An asparagine sits where a helix of the target gives way to a loop, and the starting nanobody reaches it with hydrogen bonds from both CDR1 and CDR3. The target is a DUF2513 domain-containing protein. All structures and binding effects described here are computed, and none has been measured at the bench.

Target sequence: MVTNQDCIRDILLLIESNTTPISPVLQFDTILDNLTYDKSTIVHHINLIYQNNLVDDVNYGDDTVLEVMQLSLKGYQYLDKIRDNTKWNKIKSSTSSFLNMSLPIAIEYILGKF

Starting nanobody: EVQLVESGGGLVQPGGSLRLSCAASGFTVSSFIMHWVRQAPGKGLEWIGRINVQGNTDYAPSLKSLVTISRDNSKNTLYLQMNSLRAEDTATYYCVRIVYGGGGPSANHWGQGTTVTVSS

Here is the predicted structure of the unmutated complex.
Amino acid sequence: MVTNQDCIRDILLLIESNTTPISPVLQFDTILDNLTYDKSTIVHHINLIYQNNLVDDVNYGDDTVLEVMQLSLKGYQYLDKIRDNTKWNKIKSSTSSFLNMSLPIAIEYILGKF
Amino acid sequence: EVQLVESGGGLVQPGGSLRLSCAASGFTVSSFIMHWVRQAPGKGLEWIGRINVQGNTDYAPSLKSLVTISRDNSKNTLYLQMNSLRAEDTATYYCVRIVYGGGGPSANHWGQGTTVTVSS
């Protein structure tokens, strides 16, 4: 399954909007309800987010996500660079290869350049 | 079918207070991030604030001391309390359900709006 950079950003935005240090956990069913992507896409991108340390933790069940923890420091740093819609659209349109990058490469590119 | 119906608008004097309601049907209001926005006559949309799934609120800095968003989950209803109303608060007020997808948050469903007029 291909990395969808918009899906990564949408998940990070949703987690940021719905967690605090006191209430740091977001249930997977809430994530599903608030995103327009299908379940398999969401699970895939949560796995990428976790593997790249953009959230503090992910709690898994047998074959799915149960809950996601708040953004890590790295997650906030990445989101700070891409949160603004004008900058995000510019990154996507002016960097022809960005949409084809794996998540680790996209993170390195954004944090190194912006 | 998802519906949002705003009510509670009307004519109010400067310095007054008003509570707007947004009755939701077809979904559980506490499962979504809900927003209030307004549009003054001849102006663009202005964001007022939001309430997230956990009940935490966030407001436009200029309105922070004047508004409060709350909800009553037993009535599936969102509220906007407005205090110290001014002529510049004259607008149509909408509640909005936001979802994330396709490159960011978007207004998925809007209410019909309720009009507040602040005039002496």
């Amino acid at each position: 399954m291909v990395t969808n950079q918009d899906c990564i950003r949408d998940i990070l935005l949703l987690i940021e909007s719905n967690t605090t240090p006191i209430s740091p956990v977001l249930q997977f069913d809430t994530i599903l309800d608030n995103l327009t992507y299908d379940k398999s896409t969401i699970v895939h991108h949560i796995n990428l987010i976790y593997q790249n340390n953009l959230v503090d933790d992910v709690n898994y069940g047998d074959d799915t996500v149960l809950e996601v923890m708040q953004l890590s420091l790295k997650g906030y740093q990445y989101l700070d660079k891409i949160r603004d819609n004008t900058k995000w659209n510019k990154i996507k349109s002016s960097t022809s290869s960005f949409l084809n990058m794996s998540l680790p490469i996209a993170i390195e590119y954004i944090l190194g350049k912006f | 079918e998802v519906q949002l119906v705003e009510s509670g608008g009307g004519l109010v004097q400067p310095g007054g207070s008003l509570r707007l309601s947004c009755a939701a049907s077809g979904f559980t209001v506490s499962s979504f991030i809900m927003h209030w926005v307004r549009q003054a006559p001849g102006k663009g949309l202005e964001w007022i604030g939001r309430i997230n799934v956990q009940g935490n609120t966030d407001y436009a800095p200029s309105l922070k001391s004047l508004v409060t968003i709350s909800r009553d989950n037993s009535k599936n209803t969102l509220y906007l309390q407005m205090n110290s109303l001014r002529a510049e608060d004259t607008a149509t007020y909408y509640c909005v359900r936001i979802v994330y997808g396709g490159g960011g948050p978007s207004a998925n469903h809007w209410g019909q709006g309720t009009t507040v007029t602040v005039s002496s």

Numbering runs sequentially along each chain, not by an antibody scheme. The asparagine is target N34, followed by the loop residues L35, T36 and Y37. The binder's CDR3 lies along this loop and extends to target R9 and D10 on a helix. CDR1 meets target D33, N34 and N18, while CDR2 gathers around target S17 and N18. Each trial modifies the best design so far, initially this starting sequence.

## Trial 1

Problem: Binder F32 in CDR1 rests against target D33, and the backbone of G101 in CDR3 hydrogen-bonds to target D10. What happens with F32→L and G101→L?

Solution: The pair comes out far behind in the prediction, with no reliable placement on the target, and is dropped. Leucine may crowd the close approach to D10 or replace the aromatic ring poorly, but the effects cannot be separated.

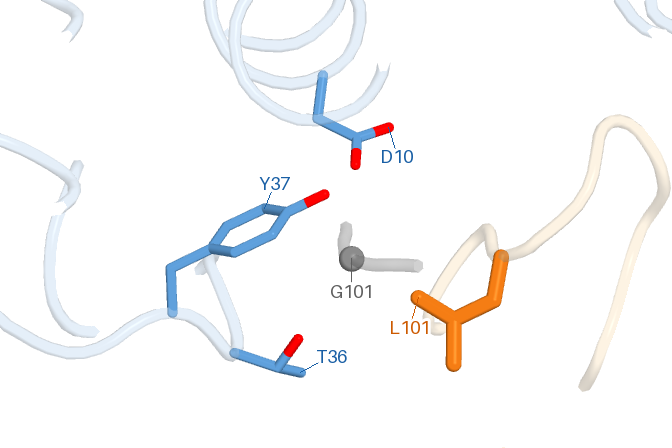
G101→L is overlaid on the earlier pose, with the old residue gray, the new side chain orange and target D10, T36 and Y37 blue. Each close-up shows one of several predicted models, with close polar atoms joined by dashes; the discussion ignores those that don't recur across predictions.

## Trial 2

Problem: Binder I33 in CDR1 leans on target N18. How does the smaller, more polar side chain of I33→T fare?

Solution: The change is predicted to be beneficial and is kept. T33 only grazes target N18 and N34, but binder F32 now meets N34, Q54 hydrogen-bonds to target S23, and the G102 backbone bonds to target D10. The gain may come from the surrounding loops settling differently.

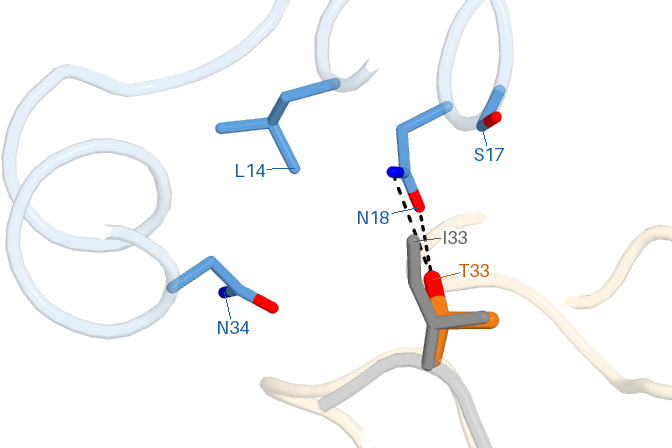
I33→T is shown beside target L14, S17, N18 and N34.

## Trial 3

Problem: In CDR3, binder Y100 nestles among target D10, L13, L14, N34 and L35, pairing its backbone with those of N34 and T36. Binder S106 has no lasting contact. What follows from Y100→V with S106→A?

Solution: The calculation strongly disfavors the pair, which is discarded. No dependable complex emerges. Losing the ring's packing may matter in this setting, though neither change is tested alone.

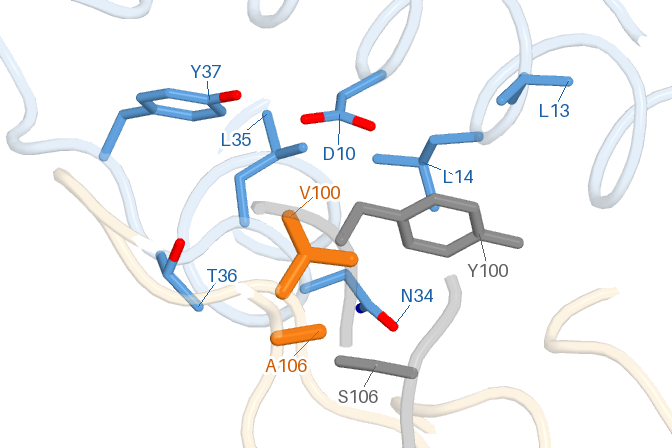
Y100→V and S106→A are laid onto the earlier pose near target D10, L14, L35 and T36.

## Trial 4

Problem: Binder F32 touches target D33 and N34, while Y100 spans target D10, L13, L14 and L35. What if F32→Y adds a hydroxyl and Y100→V removes a ring?

Solution: This variant is computed to be highly unfavorable and is set aside. Its binding mode is uncertain. Because it shares V100 with trial 3, valine may be a poor fit in the present sequence context.

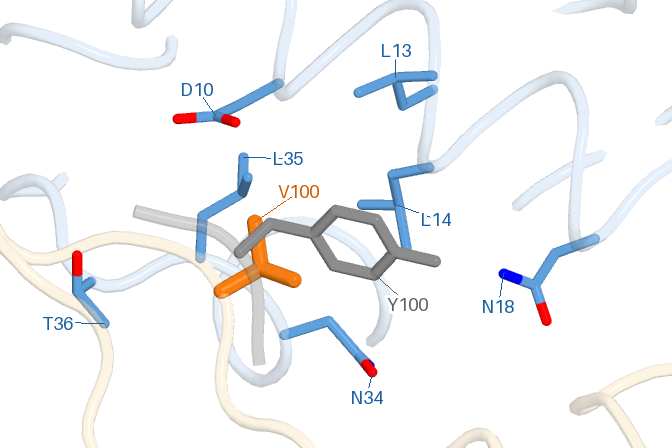
Y100→V is superimposed on the earlier pose among target D10, L13, L14 and L35.

## Trial 5

Problem: Binder Q54 in CDR2 hydrogen-bonds to target N18, S23 and V25, whereas S106 has no steady partner. How do Q54→N and S106→A perform together?

Solution: They come out ahead in the prediction, and both are carried forward. The shorter N54 concentrates on target N18, packing against it and hydrogen-bonding through backbone and side chain. A106 now lies against target T36, binder V99 reaches L35, and the T33 backbone bonds to N34. Some packing is lost, including that of Y100 on target D10, but a closer fit along the target loop may outweigh this. Either change could be responsible.

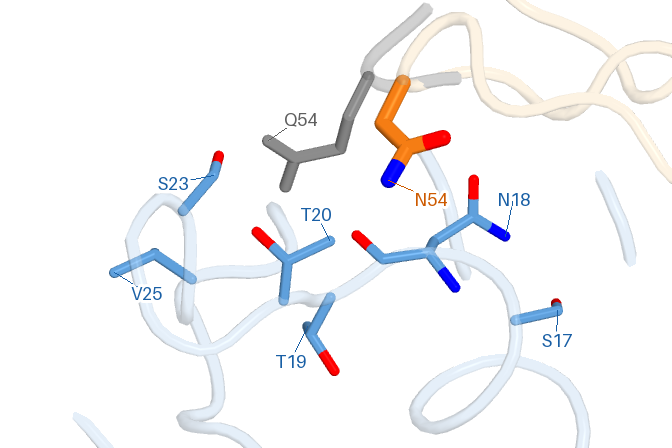
Q54→N appears with target S17, N18, S23 and V25.

## Trial 6

Problem: Binder F32 contacts target D33, Y100 pairs with the backbones of target N34 and T36, and A107 in CDR3 skims T36. What do F32→Y, Y100→V and A107→S do?

Solution: The set is predicted to be strongly deleterious and is not kept. The model cannot place it with confidence. Valine can make the same backbone bonds as tyrosine, so those contacts do not explain the result.

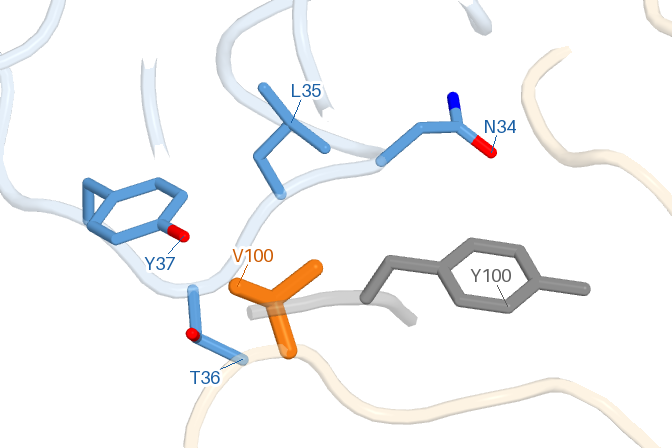
Y100→V is laid onto the earlier pose along target N34, L35, T36 and Y37.

## Trial 7

Problem: The backbone of binder T33 bonds to target N34. Binder N52 in CDR2 sits against target S17 and hydrogen-bonds to its backbone. What is the effect of T33→S with N52→Y?

Solution: The variant falls far behind in the prediction and is dropped, with no trustworthy pose. A bulky ring may not fit where the small amide meets S17, although the loss of threonine's methyl could also contribute.

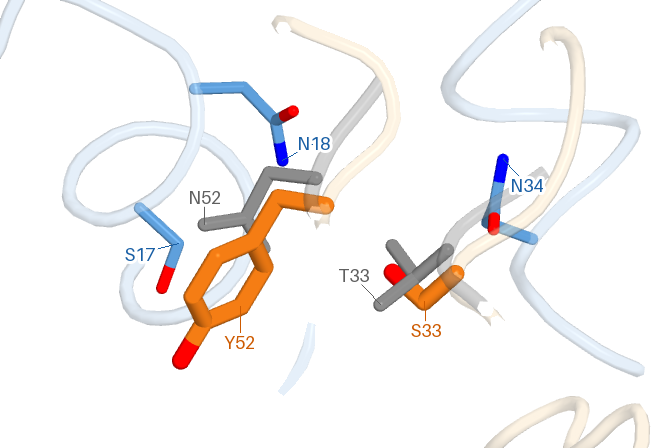
N52→Y and T33→S are drawn with target S17, N18 and N34.

## Trial 8

Problem: In CDR3, binder V99 lies across target N34, L35 and T36, and G103 brushes target D6, R9, D10 and Y37. How do V99→I and G103→H fare?

Solution: Together they are heavily disfavored by the calculation, and neither is retained. No clear binding geometry is found. Both add bulk, which suggests limited room, and histidine may also restrict a bend that glycine allows.

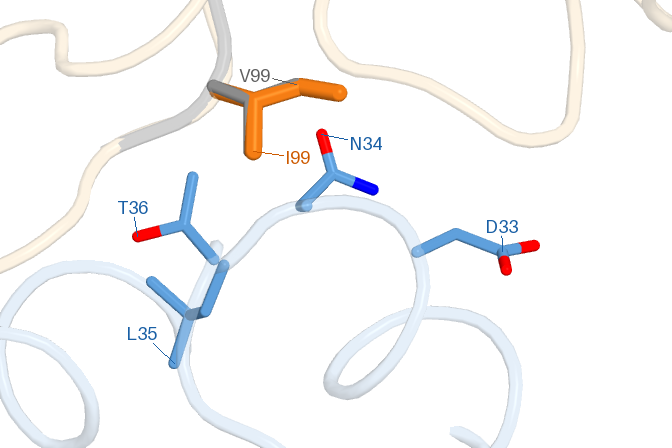
V99→I is shown against target D33, N34, L35 and T36.

## Trial 9

Problem: Binder N54 packs against target N18 and bonds to it through both backbone and side chain. What does N54→S do on its own?

Solution: It is computed to be very unfavorable, so N54 stays. Serine keeps the packing and the bond from its own backbone, but loses the side-chain bond to the N18 backbone. Binder N52 also loses its packing on S17. Serine is probably too short for a bond that asparagine and glutamine can both supply.

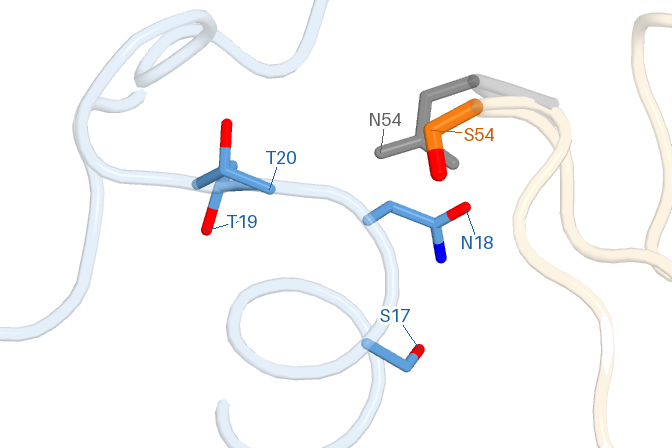
N54→S is pictured near target S17, N18, T19 and T20.

## Trial 10

Problem: The backbone of binder G102 bonds to target Y37, while G101 and G103 lightly touch the surface around target D10 and Y37. What comes of G101→H, G102→P and G103→T?

Solution: The prediction puts this variant far behind, and it is discarded without a convincing pose. Glycine permits tight turns and close backbone approaches, which these side chains, including a rigid proline, may prevent.

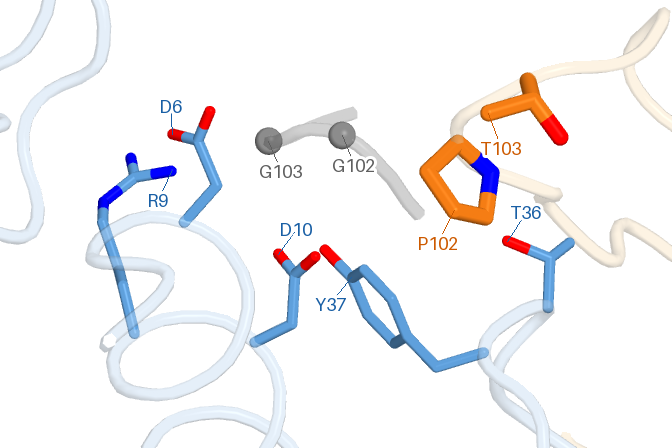
G102→P and G103→T are overlaid on the earlier pose near target D6, R9, D10 and Y37.

## Trial 11

Problem: Binder G102 meets target Y37 through a backbone hydrogen bond. What happens when G102→Y alone places an aromatic ring there?

Solution: The change is predicted to be highly deleterious, and glycine remains. Y102 rests on target T36, and binder Y100 regains packing on D10, L13 and L14. However, the Y37 bond disappears, as do the backbone bonds from binder T33 to N34 and N54 to N18, and V99's contact with L35. The ring seems to gain packing at the cost of shifting the wider interface.

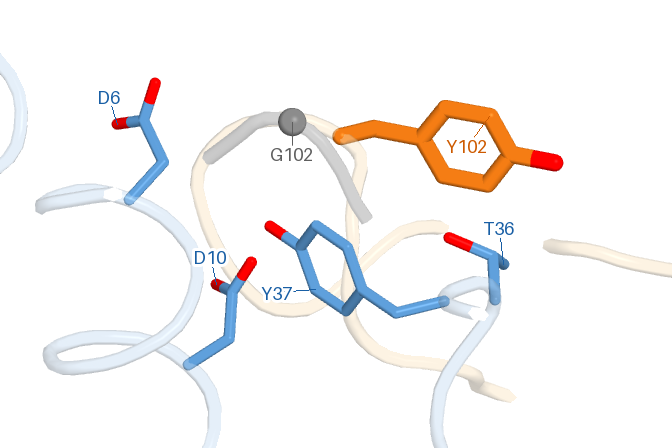
G102→Y is shown with target D6, D10, T36 and Y37.

## Trial 12

Problem: Binder Y100 holds target N34 and T36 through its backbone. How does the smaller, more polar ring of Y100→H compare?

Solution: The calculation strongly disfavors it, and it is not adopted. The complex is too uncertain to read contacts from. Histidine may be poorly suited to the leucine-rich patch around target L35.

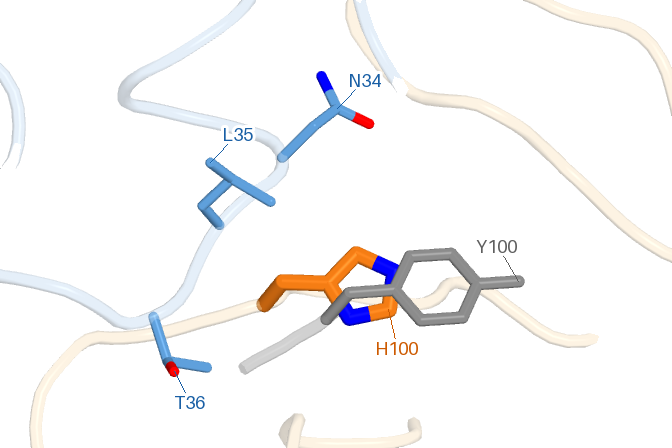
Y100→H is superimposed on the earlier pose beside target N34, L35 and T36.

## Trial 13

Problem: Binder N52 touches target S17 and bonds to its backbone, and Y100 pairs with target N34 and T36. What results from N52→Q and Y100→L?

Solution: The pair comes out behind in the prediction and is dropped. L100 preserves the backbone bonds and packs against target D10 and L35. Q52 still touches S17 but no longer hydrogen-bonds to it, so the longer amide is a plausible, unproven cause.

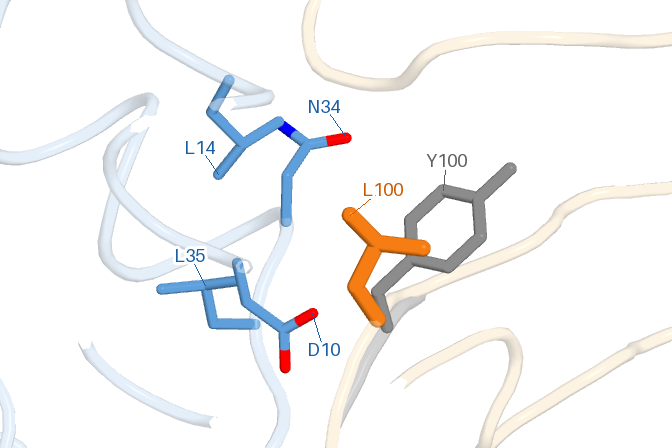
Y100→L appears among target D10, L14, N34 and L35.

## Trial 14

Problem: Binder F32 rests on target D33, and Y100 bonds to target N34 and T36. What if Y100→L is combined with F32→L?

Solution: This combination is computed to be very unfavorable and is rejected. It has no reliable pose, like the other variant containing L32 in trial 1. That hints that the flat phenyl ring matters beside D33, although F32→L is not isolated in either case.

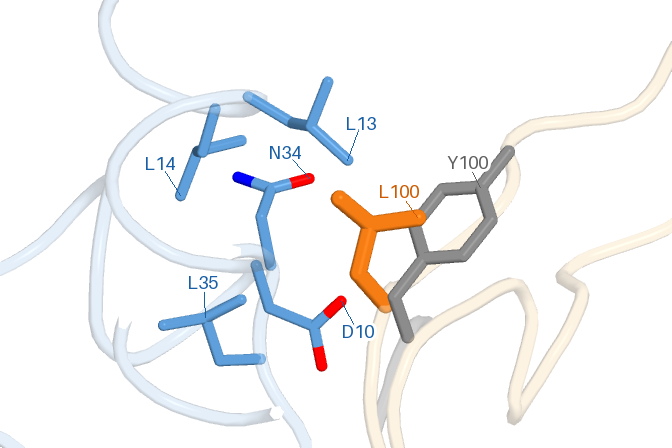
Y100→L is drawn with target D10, L13, L14, N34 and L35.

## Trial 15

Problem: In CDR2, binder V53 contacts target T30 and bonds to N18 through its backbone, while N56 just reaches target S17 and T20. How do V53→T and N56→T fare?

Solution: They are predicted to be about neutral, and the best design so far is unchanged. T53 keeps valine's contacts and adds a hydrogen bond to N18, and T56 bonds to the S17 backbone. Binder N54 loses its backbone bond to N18. That loss, with the cost of stripping water from polar groups, may cancel the gains.

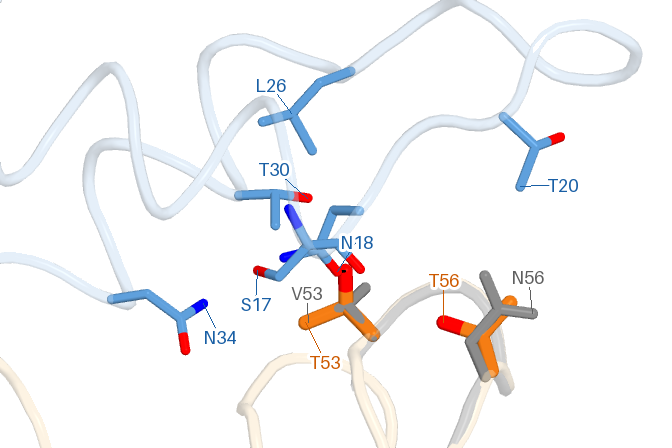
V53→T and N56→T are shown near target S17, N18, T20 and T30.

## Trial 16

Problem: Through their backbones, binder T33 bonds to target N34 and Y100 to N34 and T36. Binder A107 grazes T36. What is the effect of T33→I, Y100→V and A107→S?

Solution: The set comes out far ahead in the prediction, and all three changes are kept. The backbone bonds persist, V100 adds packing on target D10 and L35, and S107 still only skims T36. Compact, branched valine may suit this strand-like pairing, but apparently only with suitable neighbors. Trial 6 also has V100 and S107, and differs only in carrying Y32 and T33 instead of F32 and I33. The outcome therefore seems to depend on CDR1, and no single change earns the credit.

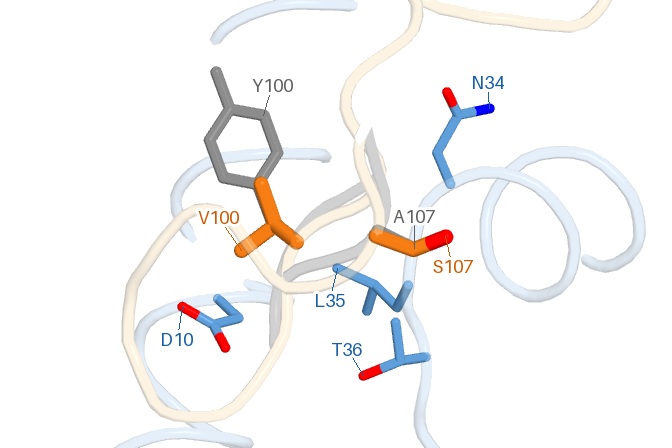
Y100→V and A107→S are pictured with target D10, N34, L35 and T36.

## Trial 17

Problem: The backbones of binder S31, N54 and G102 bond to target N34, N18 and Y37 respectively, and N54's side chain also holds N18. What do S31→N, N54→S and G102→T do?

Solution: They are strongly disfavored by the calculation and discarded, with no dependable placement. Trials 9 and 11 suggest that shortening N54 and replacing G102 both contribute. The role of N31 is unknown.

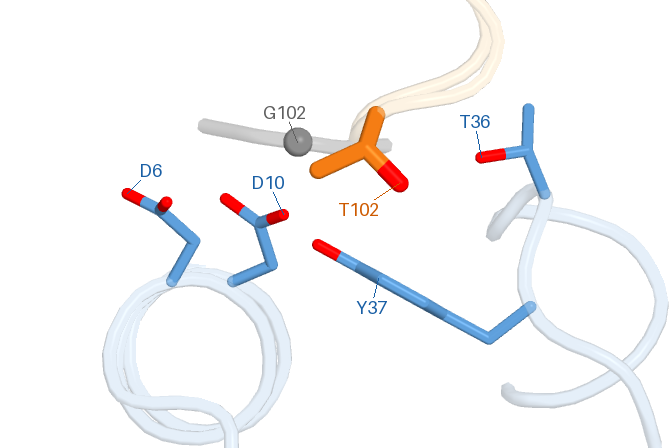
G102→T is shown beside target D6, D10, T36 and Y37.

## The resulting design

The best design overall comes from trial 16. It is far ahead of the start in the prediction and has a confidently modelled interface. It carries Q54→N, Y100→V, S106→A and A107→S, with position 33 back at isoleucine.

Final sequence: EVQLVESGGGLVQPGGSLRLSCAASGFTVSSFIMHWVRQAPGKGLEWIGRINVNGNTDYAPSLKSLVTISRDNSKNTLYLQMNSLRAEDTATYYCVRIVVGGGGPASNHWGQGTTVTVSS

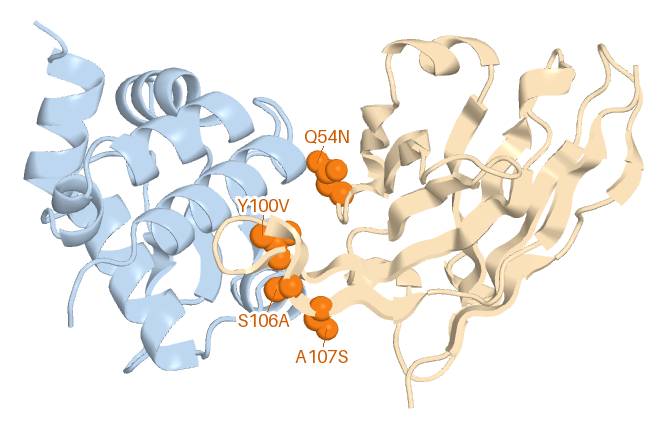
The whole final complex has the target in pale blue and the binder in pale orange, with side chains that differ from the start as orange spheres.

## What the predictions favor

The predictions favor a binder that brings its backbone close to this target. Binder S31 and I33 bond to target N34, V100 pairs with N34 and T36, and G102 and G103 reach Y37 and D10. Compact nonpolar side chains at binder 99, 100 and 106 cover the loop around target L35 and T36. Valine at 100 is favored only in the design that combines it with F32, I33 and S107, so these are best kept as a set.

In CDR2, the favored design uses asparagine at 52 against target S17 and at 54 against N18. Position 53 accepts valine or, alongside T56, threonine against target T30.

The calculations argue most directly against serine at 54, histidine at 100 and tyrosine at 102. Combined changes also caution against replacing F32, enlarging N52 or V99, and adding side chains to the glycines at 101 to 103. Extra packing or hydrogen bonds bring no predicted gain in the trials where established backbone bonds are lost in exchange, as with Y102 or the T53 and T56 pair.